Mutating a nanobody against a bacterial long-chain-fatty-acid–CoA ligase

Sequence of the target, a bacterial long-chain-fatty-acid–CoA ligase (possibly a single domain): MENDLKQTRWVSQAVMYGDRRPYPVMLITLDEEEIVPWAQAQGIEDTSIAALSRHPQVLELIQGELDRANARYAQVEQVKRFFILDHDLSQETGELTPTLKVKRNVVNEKYAESFSALYG

Starting nanobody, numbered sequentially along the chain: QVQLVESGGGLVQAGGSLRLSCAASGRSLSDDTFGWFRQAPGKEREFVAVVFDDGGSTDYAHSVKGRFTISRDNAKNTVYLQMNSLKPEDTAVYYCAVVVPQYEGLYDLYWGQGTQVTVSS

A model of the two together, with the target as the first chain:
């Protein structure tokens, strides 16, 4: 699931969460190099990542990618909800390794409240 | 908690005008971003217009720029879509949507039930 989402044009990082939870959820970060030119082509004026993460057209774009990815999995494996960070993960903040891989422990702890809100 | 009810759809001749309304309850509009989407038969839902929570900045899909105007009336907790110079290609179910902030980086997108707009030639 995560790899399917990460291979889409618009997604930089996809981090699945759901251990001991009723269903899986996903943290999404946007790929600035892909999403910004796309947003400009749509006529979106504010193309900052923070603005795009809350833009309804972007939210719907990501939902469509998730629906497509979910179609390949059984119901219990399907991601039910997601959120888009208003920034990307980085090595400088400790969220990525020097080889730019996600540190799951760091991300799970840092965004624990955001993940929990998806089950509310 | 947020409920959206669209109204104002109907049958209209090409070149005509129609005004859609979206009544919101459960939250004040001044804190939220609102948008309109539409879905024609056999097509994916597409973006139409947005009015942001930053004092009313707007954006439009290229296909409707200059013909459609999104606006809000915070006193009535209502968002409008004024549709002018309507074309048969504008025929669709129109959905109101609201982007509700939850936590840092987390936004929920809530949808209304939709209202049908049919433009005859």

All structures and changes in binding described here are computed predictions, and none has been checked by experiment.

1. The first mutant is L106D. In the nanobody's CDR3, Leu106 rests against the target's Phe83, Ala117 and Leu118. The mutation is predicted to diminish binding, and the mutant cannot be docked with confidence. A carboxylate is probably costly to bury against this nonpolar patch. The starting design is kept.

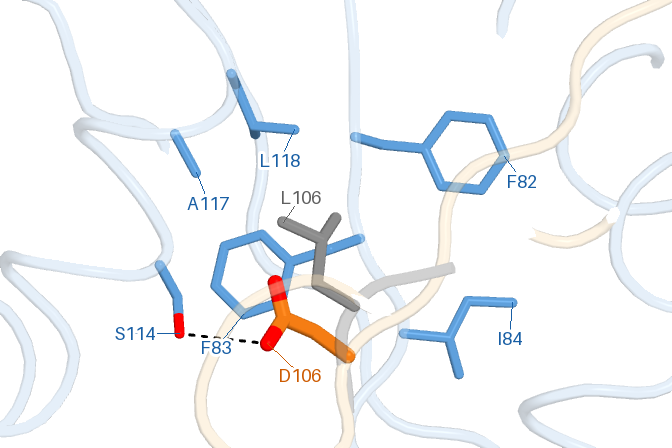
L106D, with the old side chain in gray, the new one in orange and target residues, including Phe83, Ala117 and Leu118, in blue. Here and below, any dashes link polar atoms that lie close in one sampled model; the text counts only contacts that most of the models share.

2. D108E lengthens CDR3's Asp108, which forms a salt bridge with target Arg81. Predicted affinity is much higher. Glu108 keeps the bridge while the nanobody shifts: its Leu106 gains contact with target Ser114 and its Leu109 with Pro56, though Phe37, Phe47 and Asp59 give up some target contacts. The extra methylene may let the charges pair from a better overall position. D108E is carried forward.

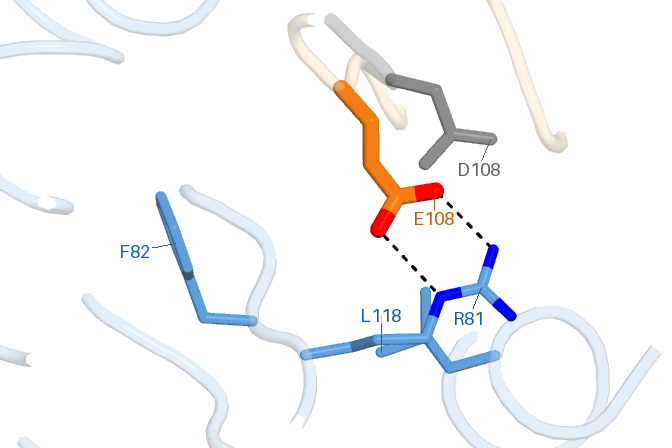
D108E beside target Arg81, Phe82 and Leu118.

3. E108V replaces that glutamate, the partner of target Arg81, with a short nonpolar residue. This is predicted to destabilize the complex greatly, and no reliable binding arrangement emerges. Valine cannot pair with arginine, which suggests that the salt bridge anchors the loop. Glu108 stays.

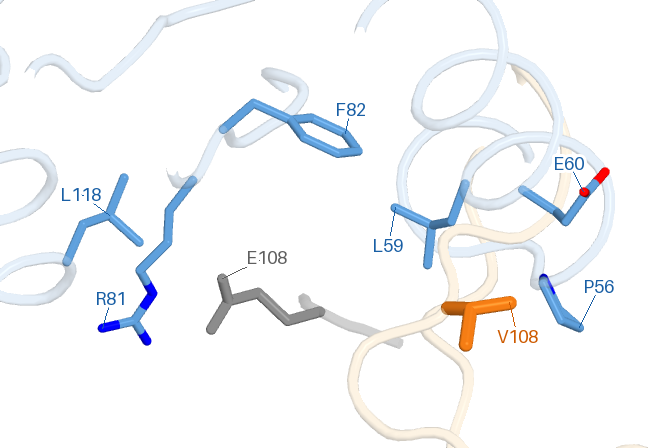
E108V laid onto the earlier design's pose, with target residues including Arg81, Phe82 and Leu118.

4. L106G removes the side chain of Leu106, which in the best design so far contacts target Phe83 and Ser114. The mutation is predicted to boost binding greatly. Gly106 only grazes the target strand at Phe83, Ile84 and Leu85, but nanobody Gln102 now meets Phe83, Val99 meets Arg54, and framework Arg45 forms a salt bridge with Asp67. Tyr103 loses a hydrogen bond to target Glu113, and Leu109 leaves Pro56. Shedding bulk probably lets CDR3 settle more comfortably along the strand. L106G joins D108E.

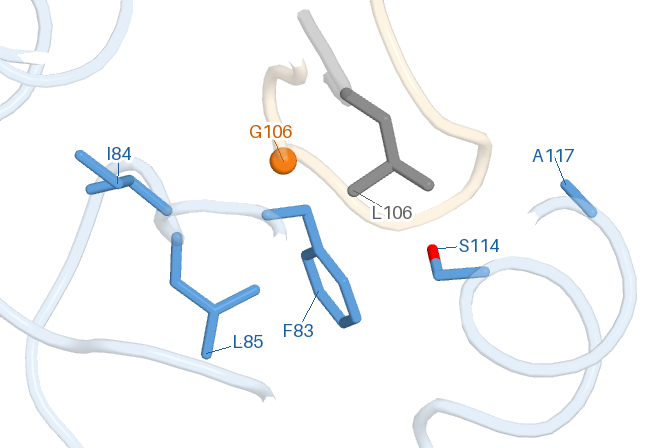
L106G near target Phe83, Ile84, Leu85 and Ser114.

5. L109T puts a smaller, polar residue in place of CDR3's Leu109, which lies against Leu59 and Glu60 on a target helix. Predicted affinity falls far below that of the best design so far. Thr109 scarcely reaches Leu59, and the nanobody loses both Arg45's bridge to Asp67 and Tyr103's backbone hydrogen bond to Ser114. Threonine seems too short to cover the helix, so leucine is retained.

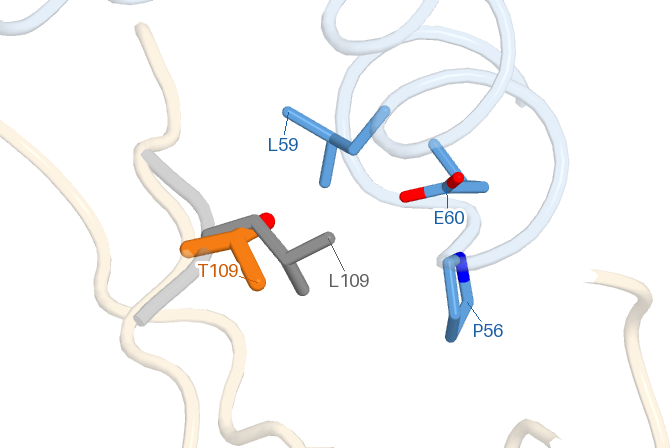
L109T facing target Pro56, Leu59 and Glu60.

6. L109F offers the same target residues, Leu59 and Glu60, an aromatic ring instead of leucine. It is predicted to be very harmful. Phe109 touches both and adds Pro56, while nanobody Tyr110 gains contact with Arg81 and Arg45 parts from Asp67. These contacts do not readily explain so large a loss, although a rigid ring may fit awkwardly here. The mutation is dropped.

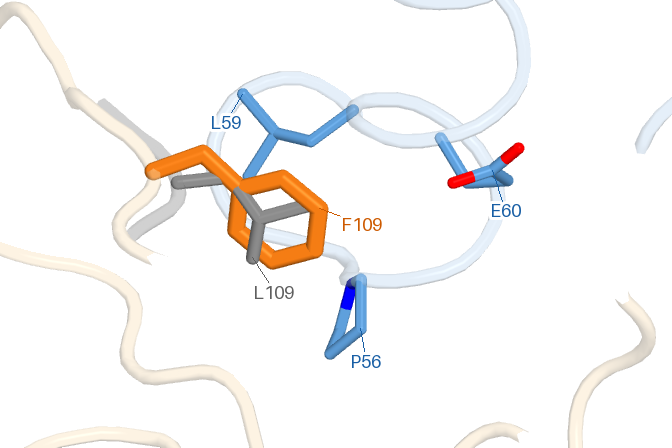
L109F with target Pro56, Leu59 and Glu60.

7. D53Q neutralizes Asp53 in CDR2, which forms a salt bridge with target Arg54. Predicted affinity is essentially unchanged. Gln53 finds no lasting partner, and nanobody Arg45 again loses Asp67. Neither bridge appears to contribute much, perhaps because water competes for the charges. The best design so far keeps Asp53.

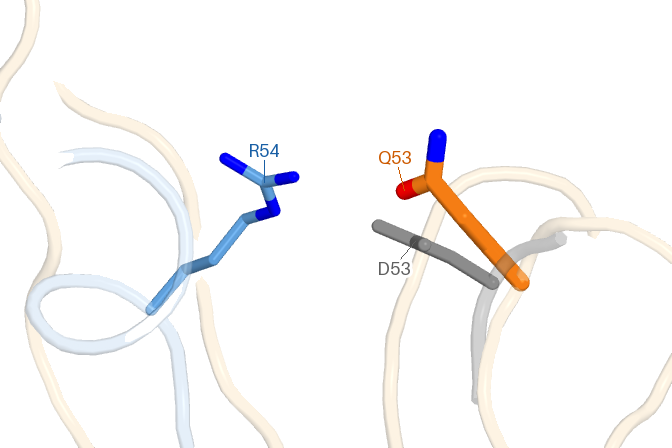
D53Q near target Arg54.

8. L109Y exchanges the leucine lying on target Leu59 and Glu60 for a ring bearing a hydroxyl. The complex is predicted to be strongly destabilized. Tyr109 contacts Leu59 and Phe82 and hydrogen-bonds to Gln63 and the Leu59 backbone. Elsewhere, nanobody Gln102 gains Ser114 and Tyr110 gains Arg81, while Arg45 loses Asp67 and Tyr103 loses Ala117. As with phenylalanine, the cost of accommodating a ring may outweigh the new contacts. Leu109 remains.

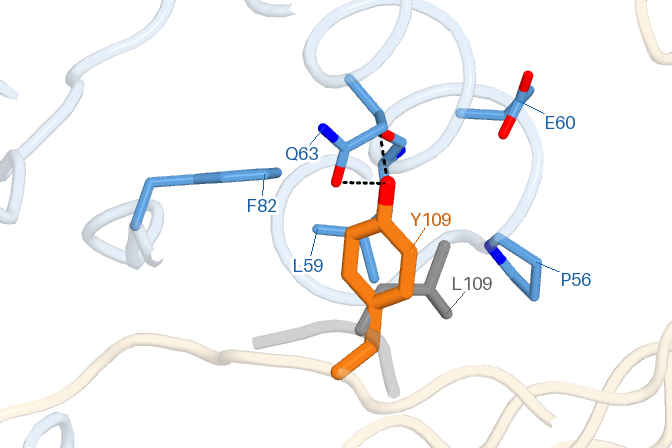
L109Y among target Leu59, Glu60, Gln63 and Phe82.

9. D53S substitutes a small hydroxyl side chain for the CDR2 aspartate that pairs with target Arg54. The change is predicted to be harmless, though of no benefit. Ser53 makes no persistent contact, and the nanobody's Arg45 and Gln102 lose Asp67 and Phe83, respectively. Like the glutamine mutant, this implies that the charge at 53 is dispensable. D53S is not adopted.

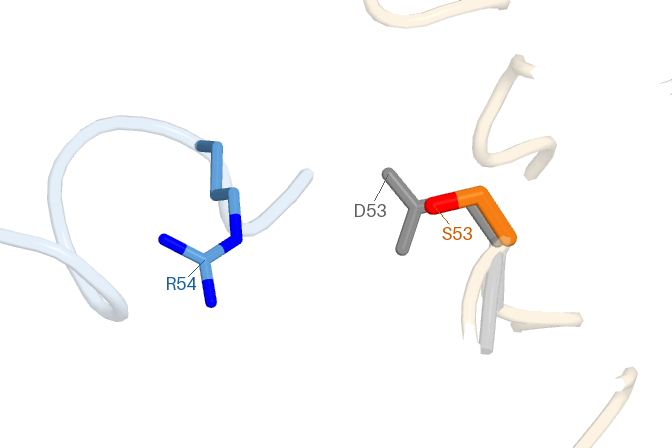
D53S near target Arg54.

10. G106S adds a small side chain at Gly106, which lightly brushes target Phe83, Ile84 and Leu85. Predicted affinity holds about level. Ser106 contacts Phe83 and hydrogen-bonds to Ser114, but nanobody Gln102 loses Phe83, so gain and loss may cancel. The position seems to suit small, uncharged residues, and glycine is kept.

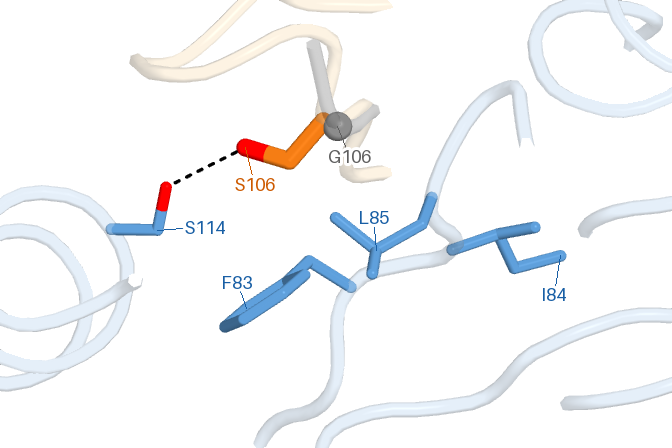
G106S beside target Phe83, Ile84, Leu85 and Ser114.

11. Q102L makes CDR3's Gln102, which leans on target Phe83, nonpolar. The mutation is predicted to be helpful. Leu102 contacts both Phe83 and Ser114, although neighboring Tyr103 loses target Ala117. A hydrocarbon side chain is likely a better partner for the phenyl ring than an amide, which must shed water to lie there. Q102L is added to the best design so far.

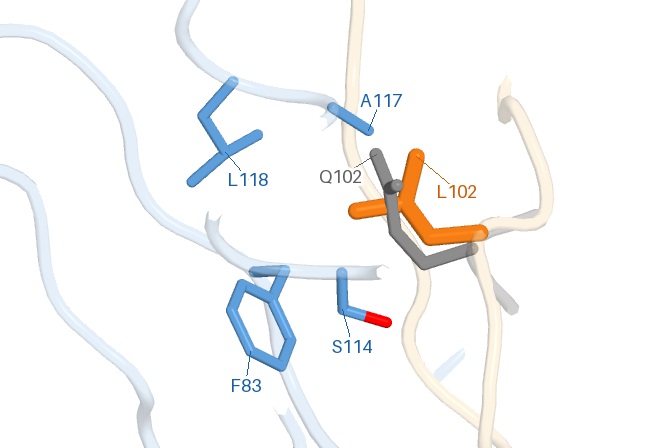
Q102L with target Phe83, Ser114, Ala117 and Leu118.

12. F52Y adds a hydroxyl to Phe52 in CDR2, whose ring sits against target His55. No appreciable change in binding is predicted. Tyr52 preserves the packing and forms a hydrogen bond to His55, but that bond may merely replace one with water. Phe52 stays.

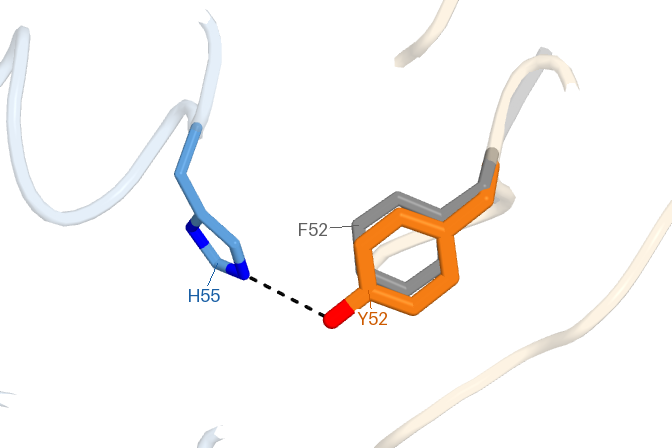
F52Y against target His55.

13. L109Q, made with Leu102 now present, replaces the leucine touching target Leu59 and Glu60 with a flexible amide. It is predicted to be neutral. Gln109 lies against Pro56 and Leu59 and hydrogen-bonds to the Pro56 backbone. Since glutamine is tolerated where threonine and the aromatics are not, size and shape probably matter more here than polarity. With nothing gained, leucine is retained.

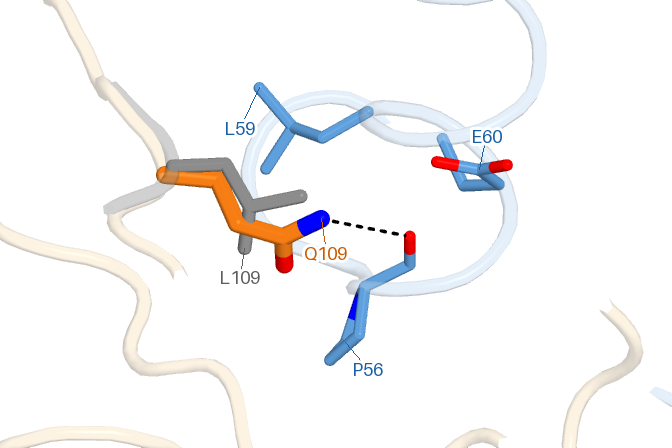
L109Q facing target Pro56, Leu59 and Glu60.

14. L109Y is now made in the design carrying Leu102, where Leu109 still contacts target Leu59 and Glu60. Predicted affinity is much lower. This time Tyr109 keeps both contacts and hydrogen-bonds to Glu60, while nanobody Glu104 loses its hydrogen bond to Ser114. The contacts differ from those of the earlier tyrosine mutant but the outcome is the same, which points to the ring itself as a poor fit. The mutation is discarded.

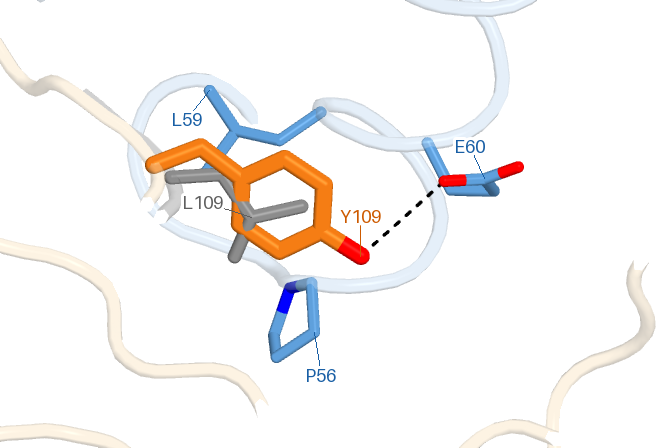
L109Y with target Pro56, Leu59 and Glu60.

15. Y103L removes the ring of CDR3's Tyr103, which contacts target Glu113 and hydrogen-bonds through its backbone to Ser114. Binding is predicted to stay much the same. Leu103 still touches Glu113, though the backbone bond is no longer seen, and nanobody Glu104 now packs against Glu113 and hydrogen-bonds to its backbone. The ring appears inessential, but the mutant offers no advantage and Tyr103 is kept.

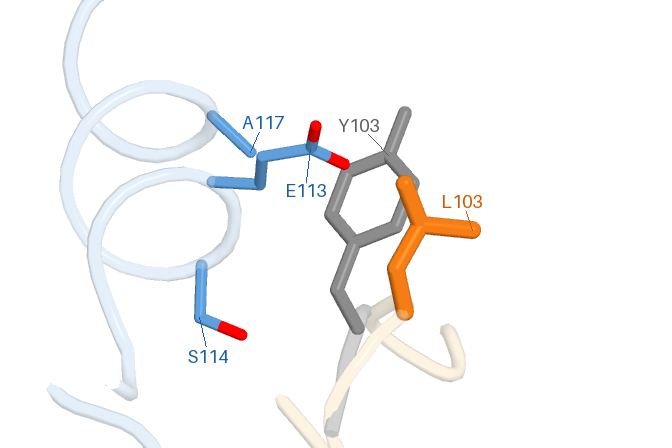
Y103L beside target Glu113, Ser114 and Ala117.

The best design overall is Q102L/L106G/D108E, which has a confidently modelled interface and much higher predicted affinity than the starting nanobody.

Its sequence is: QVQLVESGGGLVQAGGSLRLSCAASGRSLSDDTFGWFRQAPGKEREFVAVVFDDGGSTDYAHSVKGRFTISRDNAKNTVYLQMNSLKPEDTAVYYCAVVVPLYEGGYELYWGQGTQVTVSS

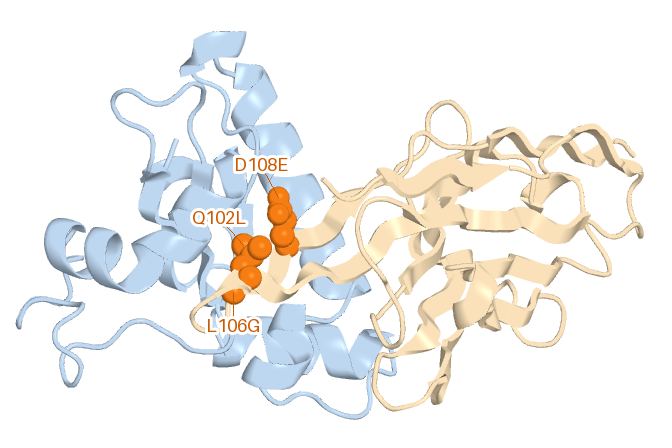
The whole final complex, with the target in pale blue, the nanobody in pale orange and the side chains that differ from the start as orange spheres.

Against this target, the predictions favor an interface carried largely by CDR3. Position 108 needs an acidic side chain for target Arg81, with glutamate well ahead of aspartate. Position 106 does best with glycine or serine, which may help the flanking nanobody residues Gly105 and Tyr107 form backbone hydrogen bonds with target Asp86 and Ile84. At 102, nonpolar leucine is preferred to glutamine against target Phe83. Position 109 calls for a medium-sized, flexible side chain, leucine or glutamine, against target Leu59.

In the final model, nanobody Thr33, Phe37, Val50 and Val99 also surround target Pro56, and Arg45 pairs with Glu60, though none of these positions is tested by mutation. There is latitude at nanobody positions 52, 53 and 103, where the substitutions tried make little predicted difference.

The predictions argue against losing the charge at 108, placing aspartate or leucine at 106, or using threonine or an aromatic ring at 109. They also caution against judging a mutation by its added contacts: extra hydrogen bonds bring no predicted gain at 52 or 106, and do not make up for tyrosine at 109.